The target is a DNA-binding protein from Bacillaceae, or possibly one domain of it.

Target sequence: MELYKNMEFEMKSSFMPNLTNSERLKILEVTQGSIVIKMDNSNYRGVFPRDSFQYWIKKGSLVYIDDHKEKTS

Starting antibody Fv: VH: QITLKESGPTLVKPTQTLTLTCTVSGFSLTSYNVHWIRQPPGKALEWLGVIYPMGPAGYNAAFMSRLTITKDNSKNQVVLTMNNMDPVDTATYYCARTRILTLYFDYWGQGTLVTVSS VL: DIQMTQSPSSLSASVGDRVTITCKASQDISNKLAWYQQKPGKAPKLLIYDASSRFTGVPDRFSGSGYGTDFTFTISSLQPEDIATYFCQQTYNLPATFGQGTKLEIK

Modelled complex:
């Protein structure tokens, strides 16, 4: 899937890089080779190789939260 | 025998970039997380960041704007780069490892004192 | 970030004494707490993980307990080689956060 800033994902229990006990991540920056993210309830910041991030989406460990639904906050 | 050893300059001037290398032995960087942690004199340890086996990195938001962690699996080296050093960055810098899904540090380097002064 | 408050800052005890150090987390961290020993000029050593589990090769005189926010580390019979700084760490999430340490001296 195409990735862009401010996309949000639910992190399933199979998403092993989640060492923050958070439920969601948000894309802060998309570069040529990497995805920069934040996890809610944490001062942790992650930097993923783009193909590594796509792997977790394909595995179903990251589930995109559809922008067609209204968000609170 | 599992070891980690930090190396690099011990004296850095304000505004300069610090580069530290953690050389590991007795385990593979493809199987364990390696973290950077520092201790300012007389203060608590501060976690800086981690490099994961598969290449992602994680950072403390307080340092992310000037901190980069990279590695070379074939050389058994993890490299910390920290830009724009300031006297408040004077600390002993450690590298330490965790198993993939744990957050306790089972092995630490001896640490290296980095002094930032003009 | 999860704040870890450790007490006391320092203490002196005699060989054979029971020594107790406490650590308090600013939020519930379950049993996710580690204890470390660091002697002057040496690398930290892991003693206890998951609040009460001894790491490999750690003597039985070292123990830990607690759950939630309040944790205790105990040396049942202090030995001369136990002179060190001891500190706790929450292992619940990143960023990792640490207690400020307890300097232990022998009278």
């Amino acid at each position: 899937m195409e990735l862009y800033k401010n996309m949000e994902f639910e992190m399933k229990s199979s998403f092993m890089p989640n060492l923050t006990n958070s439920e969601r991540l948000k894309i802060l920056e998309v570069t040529q080779g990497s995805i920069v993210i934040k996890m809610d309830n944490s001062n942790y910041r992650g930097v993923f190789p783009r193909d590594s991030f796509q792997y977790w989406i394909k595995k179903g460990s990251l589930v995109y939260i559809d922008d067609h639904k209204e968000k609170t906050s | 025998q599992i070891t980690l050893k930090e190396s690099g300059p011990t004296l850095v001037k304000p505004t300069q970039t610090l580069t530290l290398t953690c050389t590991v032995s007795g385990f593979s960087l493809t199987s364990y997380n390696v973290h950077w942690i520092r201790q300012p004199p007389g203060k608590a340890l501060e976690w800086l960041g981690v490099i994961y086996p598969m290449g992602p990195a994680g950072y403390n938001a307080a340092f992310m704007s000037r901190l980069t962690i990279t590695k070379d699996n074939s050389k058994n080296q993890v490299v910390l780069t920290m830009n724009n050093m300031d006297p408040v960055d004077t600390a002993t810098y450690y590298c330490a490892r965790t198993r993939i899904l744990t957050l306790y540090f089972d092995y630490w380097g001896q640490g290296t004192l980095v002094t930032v002064s003009s | 970030d999860i704040q870890m408050t450790q007490s006391p800052s320092s203490l002196s005890a005699s060989v054979g004494d029971r020594v107790t150090i406490t650590c308090k987390a600013s939020q519930d961290i379950s049993n996710k707490l580690a204890w470390y020993q660091q002697k002057p000029g040496k690398a930290p050593k892991l003693l206890i993980y998951d609040a009460s589990s001894r790491f490999t090769g750690v003597p039985d005189r070292f123990s830990g307990s607690g759950y939630g926010t309040d944790f205790t580390f105990t040396i049942s019979s202090l030995q001369p080689e136990d002179i060190a700084t001891y500190f706790c760490q929450q292992t619940y999430n990143l960023p990792a956060t640490f207690g400020q340490g307890t300097k232990l001296e022998i009278k």

All structures and binding outcomes here are computed predictions, and none comes from an experiment.

Trial 1 changes VH Ala57 to Glu and VL Asn93 to Thr, numbering sequentially along each chain. The variant comes out behind the start in the prediction. VH Glu57 keeps the backbone hydrogen bond that alanine makes with target Val47, while VL Thr93 still rests against target Thr20 and adds a hydrogen bond to its backbone. Elsewhere, VH Tyr52 and Pro56 gain contact with target Pro17, but VL Pro95 loses its packing against target Tyr44. That loss or the new charge may outweigh the gains. The start remains the running best.

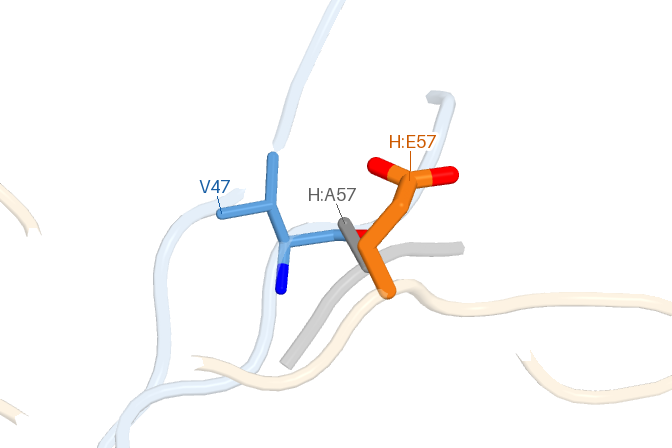
VH Ala57 to Glu is shown beside target Val47, with the old side chain gray, the new one orange and the target blue. In every panel, a dashed line is a polar contact in that particular model; the description keeps to bonds found in a majority of the models.

Trial 2 pairs VH Gly58 to Lys with VL Pro95 to Thr, and predicted binding is greatly reduced. VH Gly58 only grazes target Tyr44, Arg45 and Gly46, whereas VL Pro95 packs against target Asn43 and Tyr44. The variant cannot be placed reliably, so any explanation is an inference: lysine may crowd the target strand, or losing proline may loosen CDR-L3.

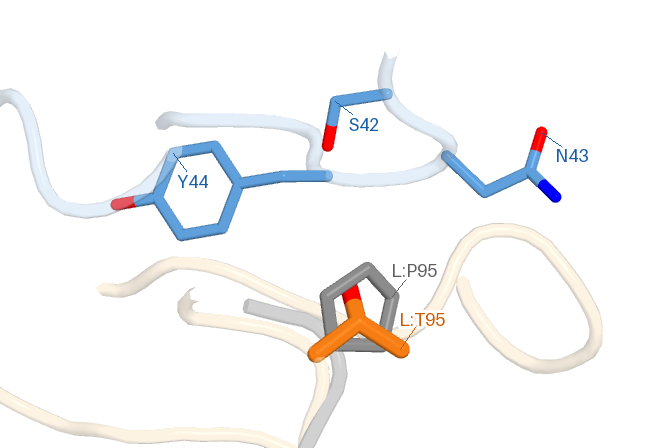
VL Pro95 to Thr is overlaid on the earlier design's pose, near target Ser42, Asn43 and Tyr44.

In trial 3, VH Tyr52 to Met and VL Pro95 to Gln are together computed to be strongly unfavorable. In the running best, VH Tyr52 lies against target Leu19 and Tyr44 and hydrogen-bonds to the latter. Methionine has neither the ring nor the hydroxyl, and glutamine lacks proline's rigidity. The new contacts are uncertain, but both edits could weaken the hold on target Tyr44.

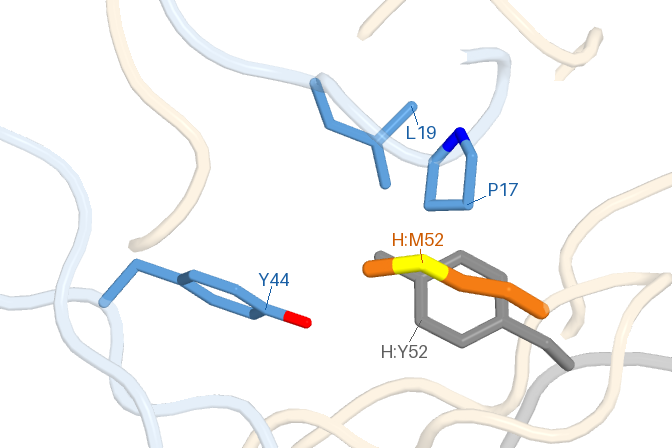
VH Tyr52 to Met appears with target Pro17, Leu19 and Tyr44.

Trial 4 takes VL Tyr92 to Arg and VL Leu94 to Val, making the design less likely to bind, by the model. VL Tyr92 meets target Asn21 through packing and a backbone hydrogen bond, and VL Leu94 touches target Leu19 and Tyr44. No dependable arrangement emerges for the variant, though valine may be too short to span those two hydrophobic side chains.

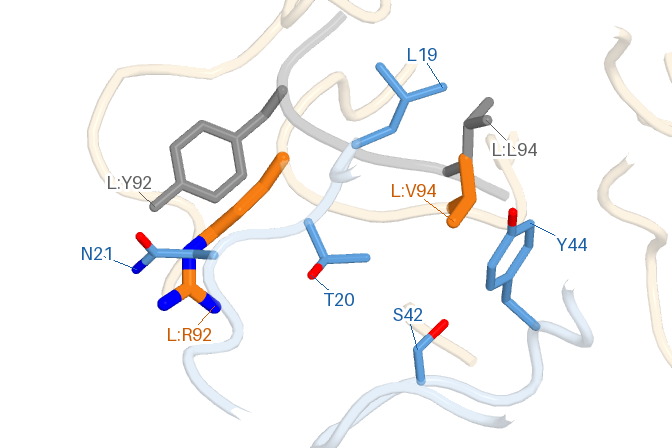
VL Leu94 to Val and Tyr92 to Arg are drawn with target Leu19, Thr20, Asn21 and Tyr44.

Trial 5 combines VL Leu94 to Tyr with VL Pro95 to Ser and is predicted to diminish binding sharply. Both original residues present nonpolar surfaces to target Tyr44. A bulkier ring followed by a flexible, polar serine plausibly spoils that fit, although the modelled complex is too uncertain to show it.

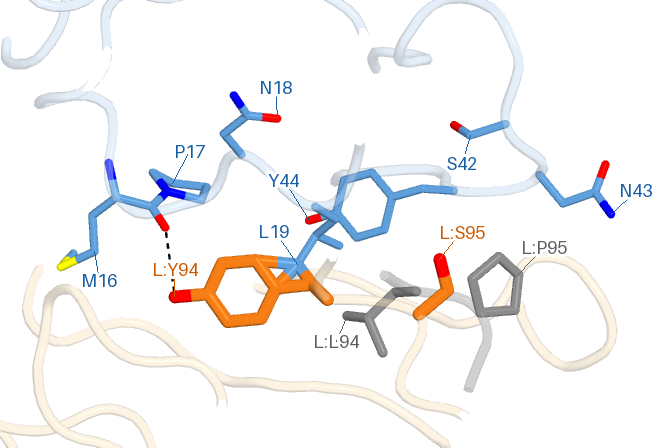
VL Leu94 to Tyr and Pro95 to Ser are shown near target Leu19, Asn43 and Tyr44.

With VH Gly55 to Lys and VH Tyr59 to Asn, trial 6 comes out far behind in the prediction. VH Gly55 has no lasting target contact, but glycine can allow turns that other residues strain to make. VH Tyr59 pairs its backbone with that of target Arg45 and leans on target Val47. Without a trustworthy pose, a distorted loop and lost aromatic packing both remain possible causes.

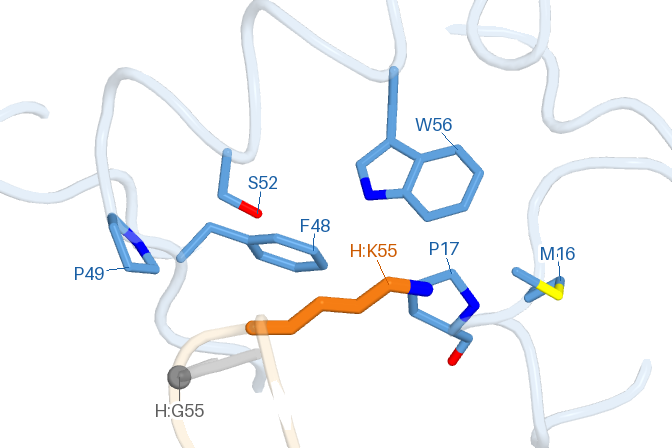
VH Gly55 to Lys is superimposed on the earlier design's pose, with target Met16, Pro17, Phe48 and Trp56.

Trial 7 makes the edits VH Tyr59 to Glu and VL Pro95 to Phe. Predicted binding is much reduced. Glutamate puts a charge where a ring covered target Val47, and phenylalanine needs more room than proline beside target Asn43 and Tyr44. Either could be costly, and the variant's own contacts are unresolved.

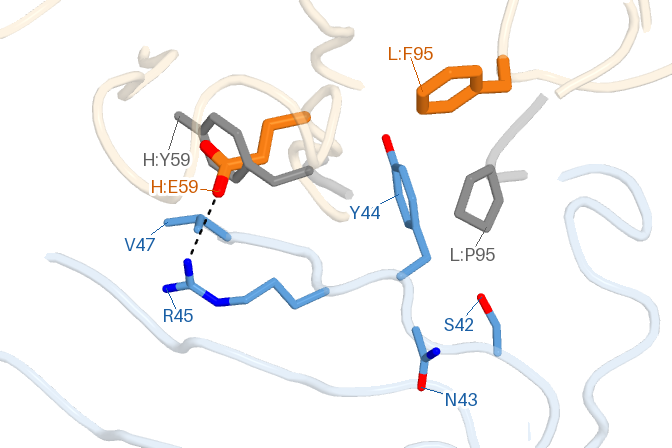
VH Tyr59 to Glu and VL Pro95 to Phe appear with target Asn43, Tyr44, Arg45 and Val47.

In trial 8, the combination of VH Tyr59 to Trp and VH Leu103 to Phe is computed to be unfavorable. The old side chains contact target Val47 and Leu19, respectively. Both replacements are hydrophobic but larger, which suggests a problem of shape, though there is no reliable structure in which to locate it.

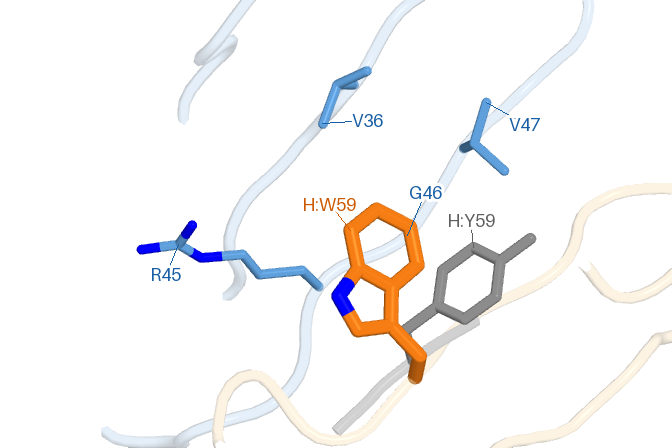
VH Tyr59 to Trp is drawn beside target Val36, Arg45, Gly46 and Val47.

Trial 9 changes VH Tyr52 to Asn and VL Tyr92 to Val, and the result is far less likely to bind, by the model. The binder gives up one ring against target Leu19 and Tyr44 and another against target Asn21. Where it would now sit is unclear, but together with trial 3 this suggests that VH position 52 benefits from tyrosine. The running best is still the start.

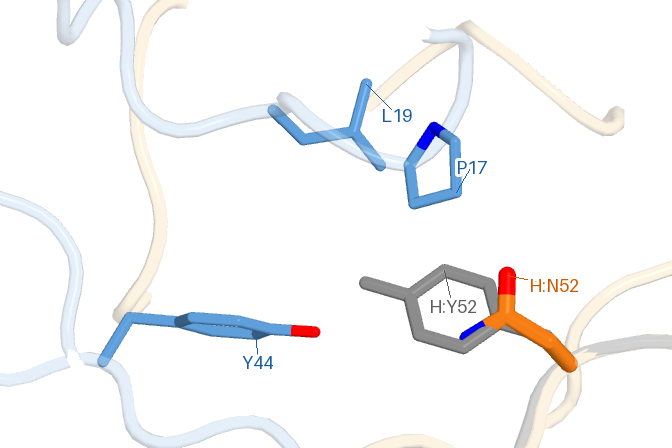
VH Tyr52 to Asn is laid over the earlier design's pose, near target Pro17, Leu19 and Tyr44.

Trial 10 joins VH Pro56 to Phe with VL Tyr92 to Arg, leaving predicted binding essentially unchanged. VH Pro56 touches target Phe48, while phenylalanine also reaches target Pro17, Pro49, Ser52 and Trp56. VL Arg92 stays against target Asn21 but loses the backbone hydrogen bond. A gain on this largely hydrophobic patch may offset a loss in CDR-L3. The pair is not carried forward.

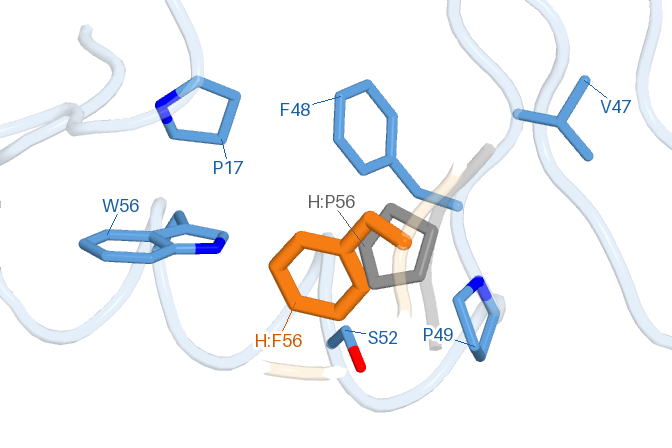
VH Pro56 to Phe is shown among target Pro17, Phe48, Pro49, Ser52 and Trp56.

Trial 11, with VH Pro56 to Ser and VH Tyr59 to Trp, comes out about level in the prediction. Serine still touches target Phe48. Tryptophan keeps the backbone bond to target Arg45 and spreads over target Arg45, Gly46 and Val47, while VH Met64 loses contact with that arginine. Tryptophan can therefore be accommodated, which hints that VH Leu103 to Phe is the trouble in trial 8. The running best does not change.

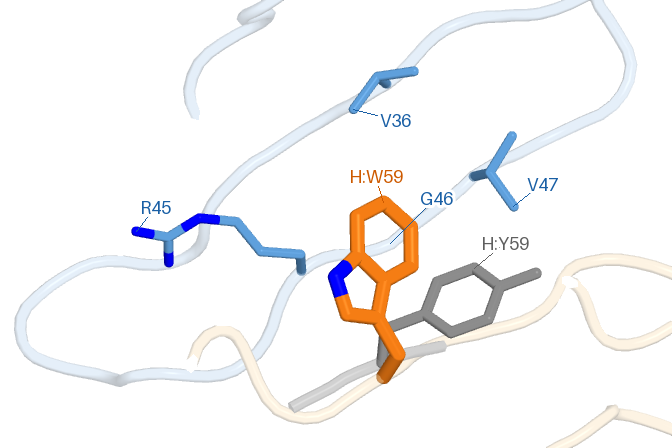
VH Tyr59 to Trp appears alongside target Val36, Arg45, Gly46 and Val47.

In trial 12, VH Pro56 to Phe and VL Asn93 to Gln are predicted to boost binding. The phenylalanine extends proline's contact with target Phe48 to target Pro17, Pro49 and Ser52, and glutamine preserves the contact with target Thr20. Broader hydrophobic burial is a plausible reason, now with VL Tyr92 intact, although neither edit is tested alone. Both are carried forward in the new running best.

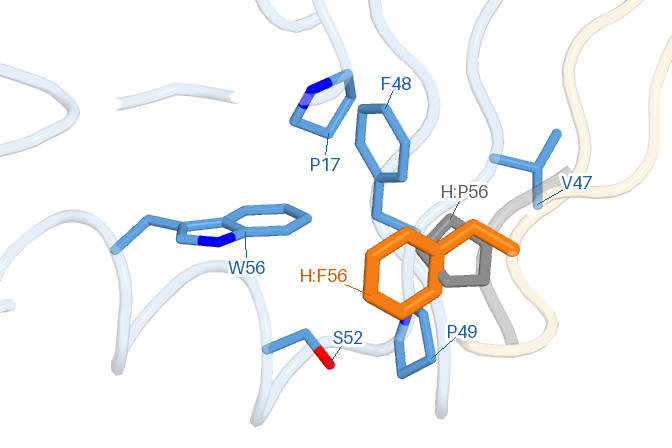
VH Pro56 to Phe is drawn with target Pro17, Phe48, Pro49 and Ser52.

Trial 13 takes VL Tyr92 to Leu and VL Leu94 to Ile, a pair computed to be highly unfavorable. In the running best, VL Tyr92 engages target Asn21, while VL Leu94 packs against target Leu19 and Tyr44 and makes backbone hydrogen bonds to target Leu19 and Ser42. Isoleucine, like valine in trial 4, branches close to the backbone and might disturb this fit. The variant has no well-defined placement, however, and losing the tyrosine may matter as much.

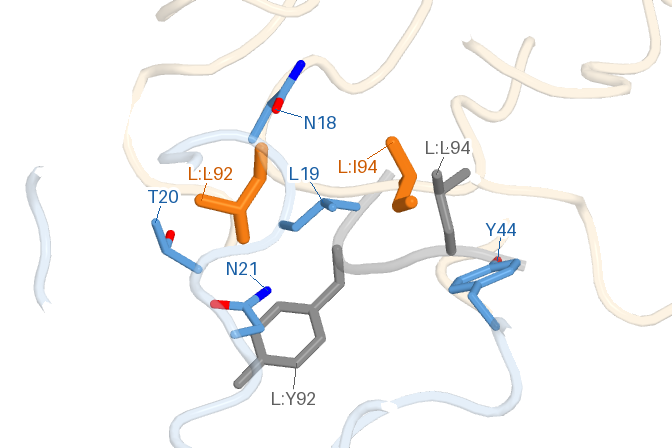
VL Leu94 to Ile and Tyr92 to Leu are shown with target Leu19, Thr20, Asn21 and Tyr44.

Trial 14 introduces VL Tyr92 to Gly and VL Gln93 to Tyr, and comes out far behind the running best in the prediction. The old residues lie against target Asn21 and Thr20, respectively. Glycine removes a packing surface and frees the backbone, while tyrosine adds bulk next door. The new contacts cannot be read with confidence, but CDR-L3 may no longer match this target loop.

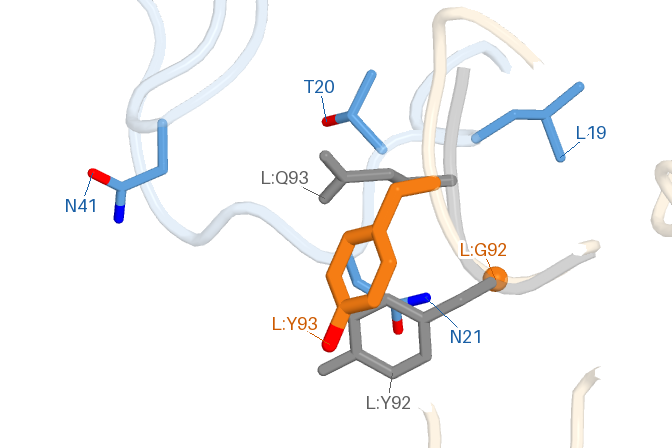
VL Gln93 to Tyr and Tyr92 to Gly are overlaid on the earlier design's pose, beside target Leu19, Thr20, Asn21 and Asn41.

Trial 15 changes VH Phe56 to Met and VH Tyr104 to Pro, and predicted binding is improved. Methionine keeps the contacts with target Pro17 and Phe48, gives up target Pro49 and Ser52, and reaches target Tyr44. Its flexible, nonpolar chain may suit this surface better than a rigid ring. VH position 104 has no persistent target contact before or after, so contacts explain no effect there, though proline could shape CDR-H3. The two contributions cannot be separated, and both edits are kept.

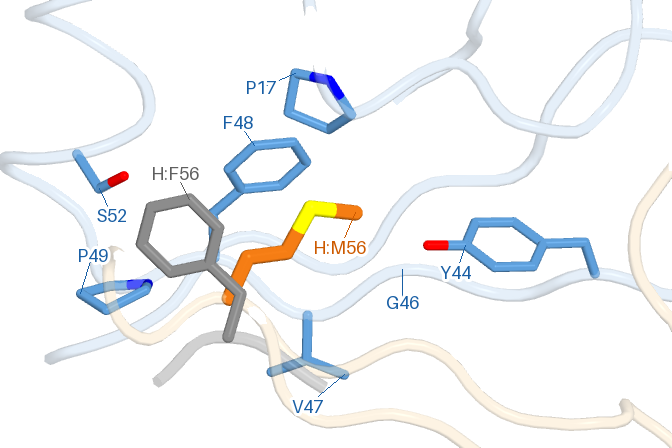
VH Phe56 to Met appears among target Pro17, Tyr44, Phe48, Pro49 and Ser52.

The trial 15 design is the best overall, differing from the start by VH Pro56 to Met, VH Tyr104 to Pro and VL Asn93 to Gln. It comes out far ahead of the start in the prediction, and its interface is modelled with moderate confidence.

Final sequence: VH: QITLKESGPTLVKPTQTLTLTCTVSGFSLTSYNVHWIRQPPGKALEWLGVIYPMGMAGYNAAFMSRLTITKDNSKNQVVLTMNNMDPVDTATYYCARTRILTLPFDYWGQGTLVTVSS VL: DIQMTQSPSSLSASVGDRVTITCKASQDISNKLAWYQQKPGKAPKLLIYDASSRFTGVPDRFSGSGYGTDFTFTISSLQPEDIATYFCQQTYQLPATFGQGTKLEIK

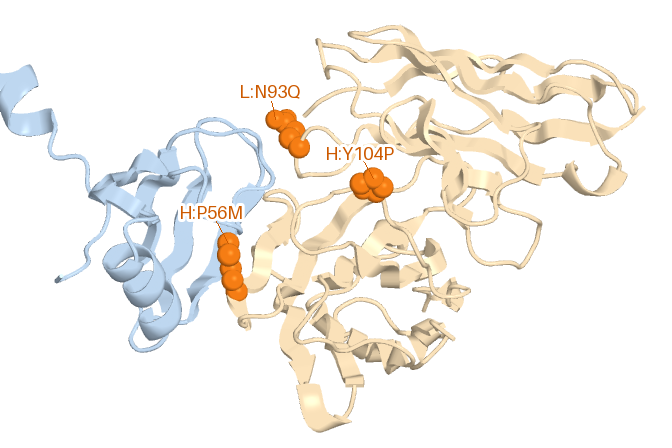
The whole final complex is shown with the target pale blue, the binder pale orange and the side chains that differ from the start as orange spheres.

Against this target, the predictions favor a binder that pairs with its backbone and surrounds its Tyr44. VH Ala57, Tyr59 and Ala61 make backbone hydrogen bonds with target Val47, Arg45 and Asn43. VH Trp47, Tyr52 and Met56 join VL Leu94 and Pro95 around target Tyr44, while VH Tyr52, VH Leu103 and VL Leu94 cover target Leu19.

The favored side chains are a sizeable hydrophobic one at VH 56, an aromatic at VH 59, tyrosine at VH 52 and VL 92, leucine at VH 103 and VL 94, an amide at VL 93 and proline at VL 95. The best predicted combination has VH Met56 and Pro104 with VL Gln93. Because every edit comes with a partner, the cautions are tentative: avoid replacing VL Pro95 or Leu94, trading the interface tyrosines for smaller side chains, or adding charge at VH 55, 57, 58 or 59.